Antibody Fv variants against an EthD domain-containing protein

The target was an EthD domain-containing protein from Pleosporales, or possibly one domain of it.

Target sequence: MAGGQVIVAYPRKEGYKFNKEYYLSTHMPLAAKHWKKHGMKSYTVTELSADGPYTYSVVIEFESAEGWGAAATDPNTKDVMEDVPNFSSEQPILISGGVISRETV

Starting Fv: VH: EVQLVQSGAEVKKPGSSVKVSCKASGGTLSGYAVSWVRQAPGQGLEWMGVINTFFGTTNYAQKFQGRVTITADESTSTAYMELSSLRSEDTAVYYCARGYKRKFSGSLAYWGQGTLVTVSS VL: NFMLTQPHSVSESPGKTVTISCTRSSGSILGLYVQWYQQRPGSAPTTVIYEFNKRPSGVPDRFSGSIDSSSNSASLTISGLKTEDEADYYCQSTDFNGLHFVFGGGTKLTVL

The predicted pose of the binder on its target:
Amino acid sequence: MAGGQVIVAYPRKEGYKFNKEYYLSTHMPLAAKHWKKHGMKSYTVTELSADGPYTYSVVIEFESAEGWGAAATDPNTKDVMEDVPNFSSEQPILISGGVISRETV
Amino acid sequence: EVQLVQSGAEVKKPGSSVKVSCKASGGTLSGYAVSWVRQAPGQGLEWMGVINTFFGTTNYAQKFQGRVTITADESTSTAYMELSSLRSEDTAVYYCARGYKRKFSGSLAYWGQGTLVTVSS
Amino acid sequence: NFMLTQPHSVSESPGKTVTISCTRSSGSILGLYVQWYQQRPGSAPTTVIYEFNKRPSGVPDRFSGSIDSSSNSASLTISGLKTEDEADYYCQSTDFNGLHFVFGGGTKLTVL
Repeated sequence: MAGGQVIVAYPRKEGYKFNKEYYLSTHMPLAAKHWKKHGMKSYTVTELSADGPYTYSVVIEFESAEGWGAAATDPNTKDVMEDVPNFSSEQPILISGGVISRETV
Repeated sequence: EVQLVQSGAEVKKPGSSVKVSCKASGGTLSGYAVSWVRQAPGQGLEWMGVINTFFGTTNYAQKFQGRVTITADESTSTAYMELSSLRSEDTAVYYCARGYKRKFSGSLAYWGQGTLVTVSS
Repeated sequence: NFMLTQPHSVSESPGKTVTISCTRSSGSILGLYVQWYQQRPGSAPTTVIYEFNKRPSGVPDRFSGSIDSSSNSASLTISGLKTEDEADYYCQSTDFNGLHFVFGGGTKLTVL
């Protein structure tokens, strides 16, 4: 029931570049490879509305908030972070927290 | 093993431009990131910018934004750095350097021999 | 945005061990990889350590890299010092913003 969530969003700036095929086929599998052992369960990638301040986002579900804490300090996480220039001209923001409710309507 | 061979030394006047070339032999620049790093006399290494040929983007140090243009010609395995509006403090040895990986990498593996650019009136 | 700070100079006798520090001013030293470059007088730099502690082919195993998170620093250690090790040494990392490279100020190693 309890879980952790990480939200990553890429800023919209004039002239930005983002390779969504690489992101989906290479980058996110790389992240999952290294973070599965820390309880990474799933991720949802969204192409965001053109009228907003961000271009793409991912919501990453972890079994616990502590799972992200462990992933963030994993030496292999540098490989995930160093990959950003291969698909994005812009450095993302990252926010995280514990899940306090999950409901289906 | 790749070797990076740069163009020869240049003497330039203030206000002019210089374009330095960096040609790969025994390997390629295609799909790699290529950085330009300069070193003024008696000073340390100063990063100027990078071209990521895998993704097709450039990033420049803030200090050089607006004066530097980095390009690559994949057909000749050659990268170029052009610096405009030259000043005496631009006198330096200019190095090109390629990363280890075919994708972007935060490390520099192979360095060119350097090109001395002297800016004097 | 951050700086990498190195000592201006270090010296040690042949056969001994020297350690050159590289301290990150803000953010964790573990945030991105650190590389080390050697530059002999009149020569282009060469890479002696990449990704904290990996040696390129041809670099002797007496060159090693390490991290000390408590001091927020990376270190280059050269054991069995030889006179040909006399050179300038630079650490380098990247920042996230704008995908920029950051060099330390350099350390002159003298072998006495």

The site comprised a largely helical stretch from A72 to F87, the loop S88 to P92, strand residue L94, and a patch formed by loop residues K17 to N19 and helical Y22. Binder residues are labelled VH or VL, target residues have no chain label, and numbering is sequential along each chain. All structures and outcomes here were computed rather than measured, so real binding may differ.

At the start, CDR-H2 lay against K17 to N19 and P85 to S88, CDR-H3 reached Y22, E82 and N86, and VL faced K78, M81 and Q91. Each candidate was made from, and compared with, the best design so far, called the parent.

1. Following VH K103L with VL L30W/F96W, the complex was predicted to be far less stable. In the parent, VH K103 hydrogen-bonded to Y22, lay against N86 and formed a salt bridge with D83, while VL F96 rested on M81 and Q91. Leucine could not supply those polar bonds, and the tryptophans may have been too bulky, but no reliable pose emerged to separate these possibilities.

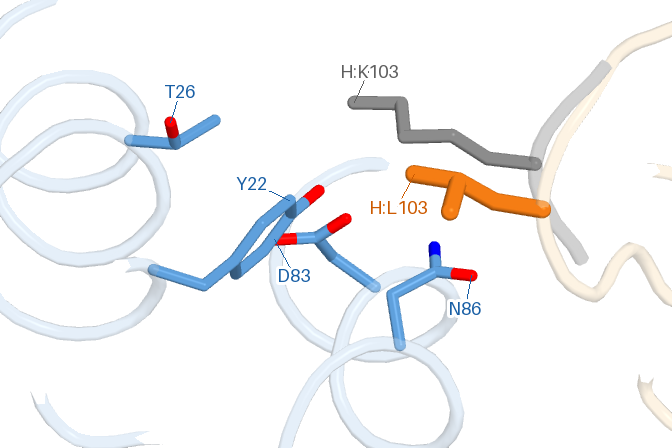
VH K103L laid onto the parent's pose, with the old side chain gray, the new one orange, and target Y22, D83 and N86 blue. Throughout, dashed lines are the polar contacts of just the one model drawn; a bond that most other predictions lack is treated as absent in the text.

2. VL L30I/L99R seemed to hurt predicted binding badly. VL L30 had bonded to K78 through its backbone, and VL L99 in CDR-L3 had covered P85. The candidate could not be placed with confidence, so it remained unclear whether the earlier branching of isoleucine, the added charge or both were responsible.

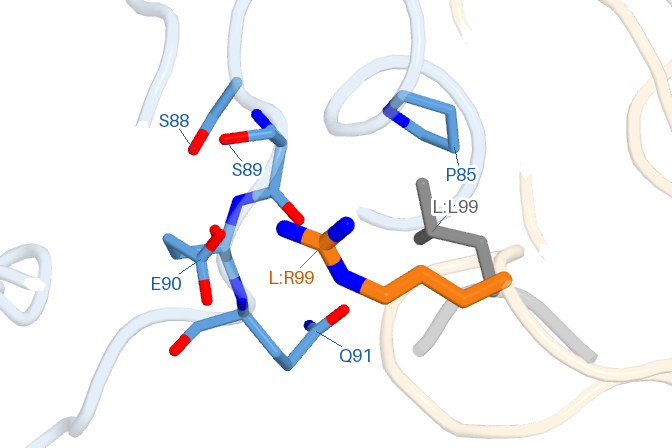
VL L99R laid onto the parent's pose beside P85, S89 and Q91.

3. For VH F55Q/K103W, the call was much weaker predicted binding than the parent's. The CDR-H2 residue VH F55 had nestled between K17 to N19 and N86 to S88. The new pose was uncertain, but glutamine probably filled that space poorly, and tryptophan could not preserve the salt bridge from VH K103 to D83.

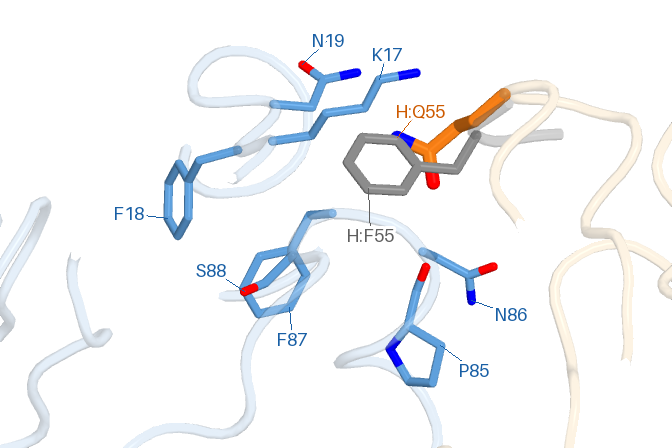
VH F55Q laid onto the parent's pose among K17 to N19 and P85 to S88.

4. The VL G31L/N97G candidate showed far better predicted binding and became the parent. In CDR-L1, VL L31 reached A72, where glycine had only grazed K78. In CDR-L3, VL G97 lay loosely near M81, V84, P85 and P92, and neighbouring VL F96 gained a backbone hydrogen bond to Q91. Added hydrophobic contact, a more accommodating loop or both could have helped.

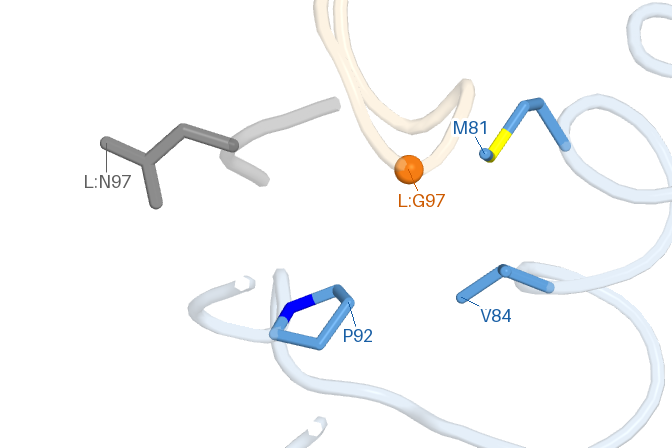
VL N97G near M81, V84 and P92, with the old binder laid onto the new pose.

5. Following VL L31G/F52D/D95L, the modelled complex was more stable, and all three replacements were carried forward. In CDR-L2, VL D52 formed a salt bridge with K78, where the parent's phenylalanine had no steady contact. VL L95 packed against Q91, which aspartate had only brushed. These gains apparently outweighed losses that included the A72 contact and the VL L30 backbone bond to K78.

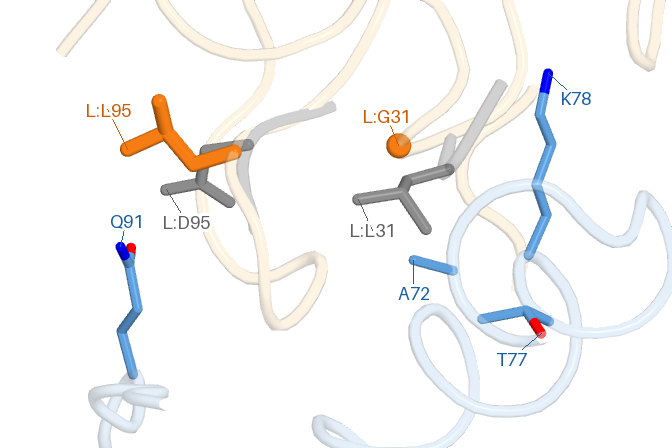
VL L31G/D95L with A72, T77, K78 and Q91.

6. VH N59A with VL G31L seemed to help predicted binding, giving the next parent. The restored leucine lay against W68 and A72, VL I29 gained a backbone bond to K78, and VL Y33 regained contact with E82. Alanine gave up the hydrogen bond from VH N59 to the S89 backbone. Nonpolar packing offered a plausible explanation, although the two replacements were not tested separately.

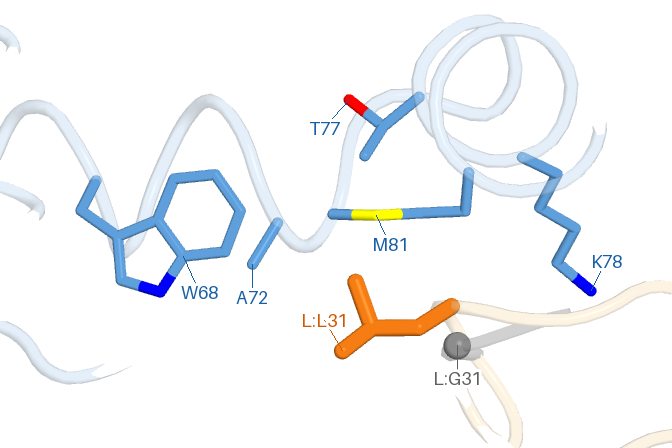
VL G31L among W68, A72, K78 and M81.

7. For VH F54L/F104T with VL I29Y, computed binding fell far below the parent's. VH L54 kept N86 but lost Y22. In CDR-H3, VH F104 had covered E82 and P85 and made a backbone bond to N86, whereas threonine scarcely reached the surface. The VH K101 salt bridge to E82 and the VH K103 bond to Y22 also disappeared. VL Y29 kept the backbone bond to K78, which suggested that the damage lay mainly in VH.

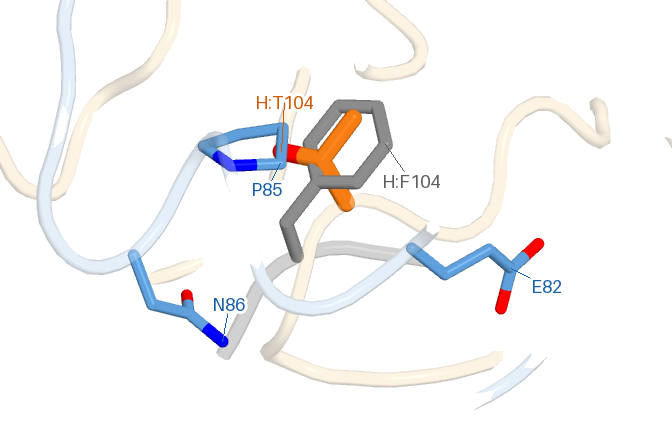
VH F104T beside E82, P85 and N86.

8. The VL I29L/G98T/L99S candidate showed better predicted binding and took over as parent. VL T98 gave CDR-L3 a side chain to set against Q91, and the small VL S99 still contacted P85 as leucine had. VL L29 lost the backbone bond to K78, and VL L30 eased away from T73. The Q91 contact may have more than compensated.

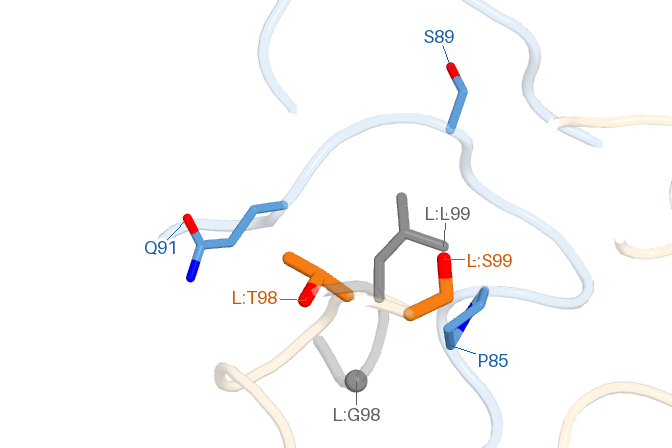
VL G98T/L99S with P85, S89 and Q91.

9. Following VL L30I/L95A/S99R, the complex was predicted to be less stable. Yet VL I30 packed against T73, and VL R99 kept P85 while adding a hydrogen bond to the S89 backbone. VL A95 only skimmed Q91, as leucine had in this parent. The contacts did not explain the decline.

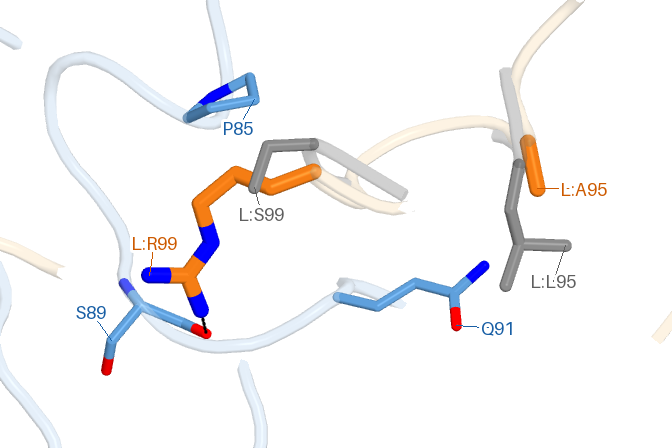
VL L95A/S99R with P85, S89 and Q91.

10. VL L30I/L31G/G97S appeared to damage modelled binding severely, and no dependable pose was found. Glycine removed the VL L31 side chain that had rested on A72 and M81, while serine may have crowded or stiffened CDR-L3 near V84 and P92. Candidate 5 had improved with the same VL L31G replacement, so that change alone was not a sufficient explanation.

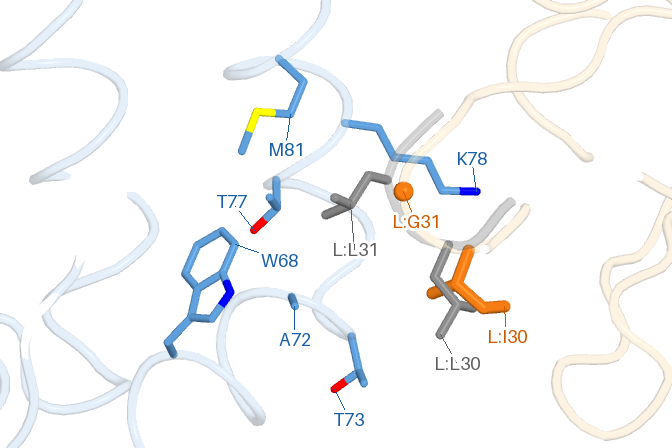
VL L30I/L31G laid onto the parent's pose near A72, T73, K78 and M81.

11. For VH G106A with VL L31D/G97S, the prediction was greatly weakened binding. Without a trustworthy pose, only the parent offered clues. Aspartate would have put a charge against nonpolar A72 and M81. Two glycines also acquired side chains, including VH G106, whose backbone bonded to E82 and may have had little room to spare.

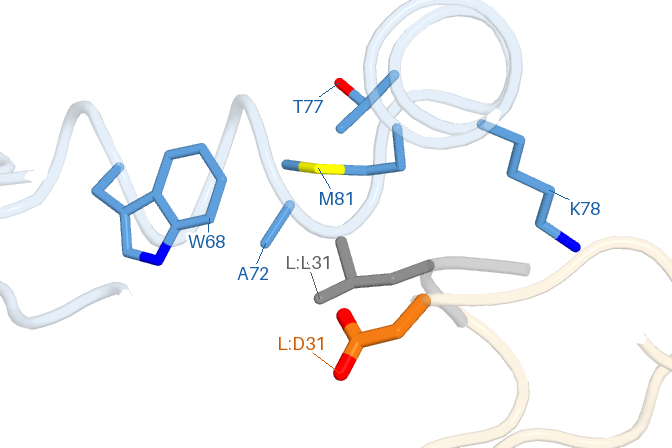
VL L31D laid onto the parent's pose near W68, A72 and M81.

12. The VL Y33D/F96L candidate showed poorer predicted binding. VL Y33 had lain along K78 and D79 and hydrogen-bonded to the latter. Aspartate made a salt bridge with K78 instead, but gave up the ring's packing and brought negative charge close to E82. VL L96 retained M81 and the backbone bond to Q91 but no longer reached L94. The new ion pair apparently did not repay these losses.

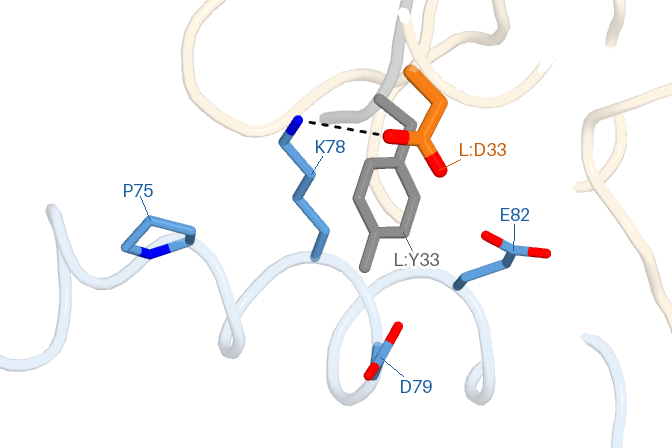
VL Y33D beside K78, D79 and E82.

13. Following VH S105R with VL L31I, the modelled complex was about equally stable, and the parent was retained. Arginine, like serine, only grazed E82 and formed no salt bridge. Isoleucine lost the leucine's close fit on A72 and M81, VL F96 shifted from L94 to P92, and VH K101 lost its salt bridge to E82. The contacts did not reveal why this cost so little.

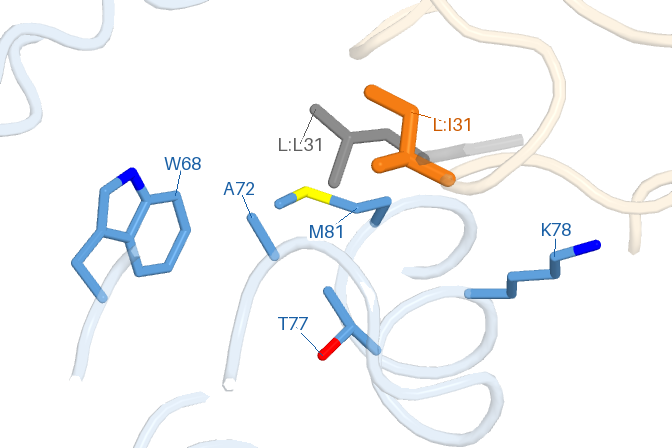
VL L31I among A72, K78 and M81.

14. VH F54L with VL L31G/F96S seemed to hurt predicted binding sharply. Each replacement trimmed a hydrophobic contact: VH F54 had met Y22 and N86, VL L31 had met A72 and M81, and VL F96 had met M81 and L94. The candidate had no convincing pose, perhaps because both chains lost packing at once.

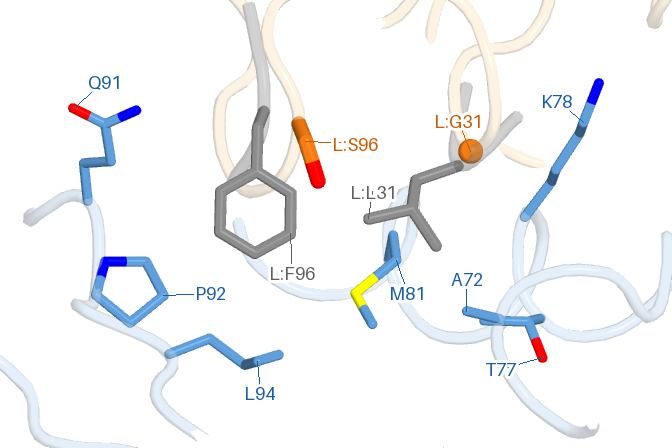
VL L31G/F96S laid onto the parent's pose near A72, M81, Q91 and L94.

15. For VL L31I/L32F/T98G, computed binding was weaker than the parent's. VL I31 contacted A72 and T77, and VL F32 preserved the backbone bond to K78, so CDR-L1 stayed engaged. In CDR-L3, glycine gave up the threonine's packing against Q91, and VL S99 lost P85. That made VL T98G a likely contributor, though it was not isolated.

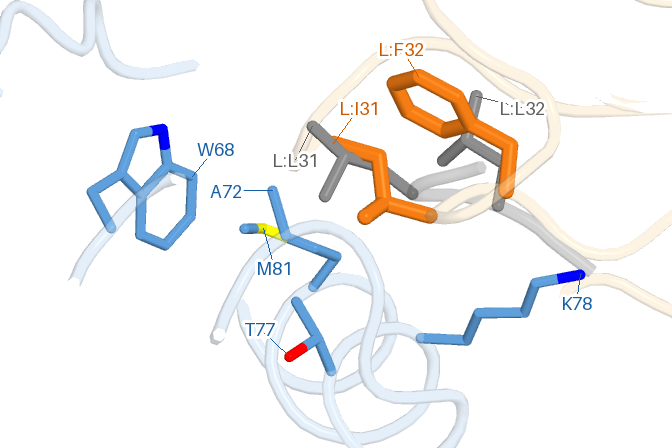
VL L31I/L32F with A72, T77, K78 and M81.

16. The VH G56D/F104R candidate showed far poorer predicted binding. VH R104 formed salt bridges with D79 and E82, but abandoned P85 and the backbone bond to N86. VH D56 lost the glycine's backbone bond to K17 and did not pair with that lysine. VH N52 also lost its bonds to P85 and N86, suggesting that complementary charge could not replace the close fit of these loops.

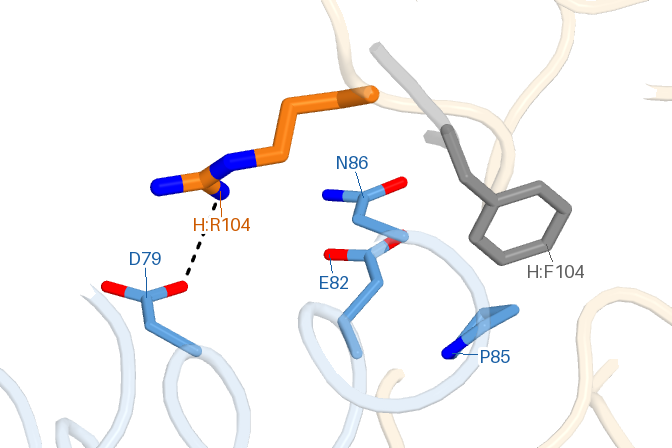
VH F104R beside D79, E82, P85 and N86.

The best design overall was candidate 8, with a confidently modelled interface and far better predicted binding than the start. It carried VH N59A and VL I29L/G31L/F52D/D95L/N97G/G98T/L99S.

Final Fv: VH: EVQLVQSGAEVKKPGSSVKVSCKASGGTLSGYAVSWVRQAPGQGLEWMGVINTFFGTTAYAQKFQGRVTITADESTSTAYMELSSLRSEDTAVYYCARGYKRKFSGSLAYWGQGTLVTVSS VL: NFMLTQPHSVSESPGKTVTISCTRSSGSLLLLYVQWYQQRPGSAPTTVIYEDNKRPSGVPDRFSGSIDSSSNSASLTISGLKTEDEADYYCQSTLFGTSHFVFGGGTKLTVL

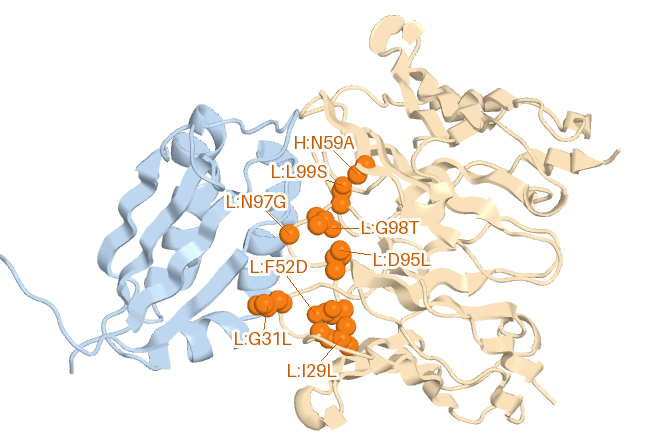
The final complex, with the target pale blue, the binder pale orange and side chains that differ from the start as orange spheres.

Because replacements always came in groups, preferences at single positions remained inferences. In VH, the predictions favored aromatic rings around the target's P85 and N86: VH F54 toward Y22, VH F55 toward K17 to N19, and VH F104 over P85. Hydrogen bonds from VH N52 and VH K103, and from the backbones of VH G56 and VH G106, supported that packing.

In VL, they favored an aliphatic side chain such as VL L31 near A72 and M81, the rings of VL Y33 on K78 and D79 and VL F96 on M81 and L94, and acidic VL D52 opposite K78. Small residues suited the rest of the CDR-L3 tip, with glycine at VL 97, threonine at VL 98 and serine at VL 99. The predictions argued against shrinking the interface aromatics, enlarging the glycines that lay close to the target in this design, or trading ring packing for salt bridges to K78, D79 or E82.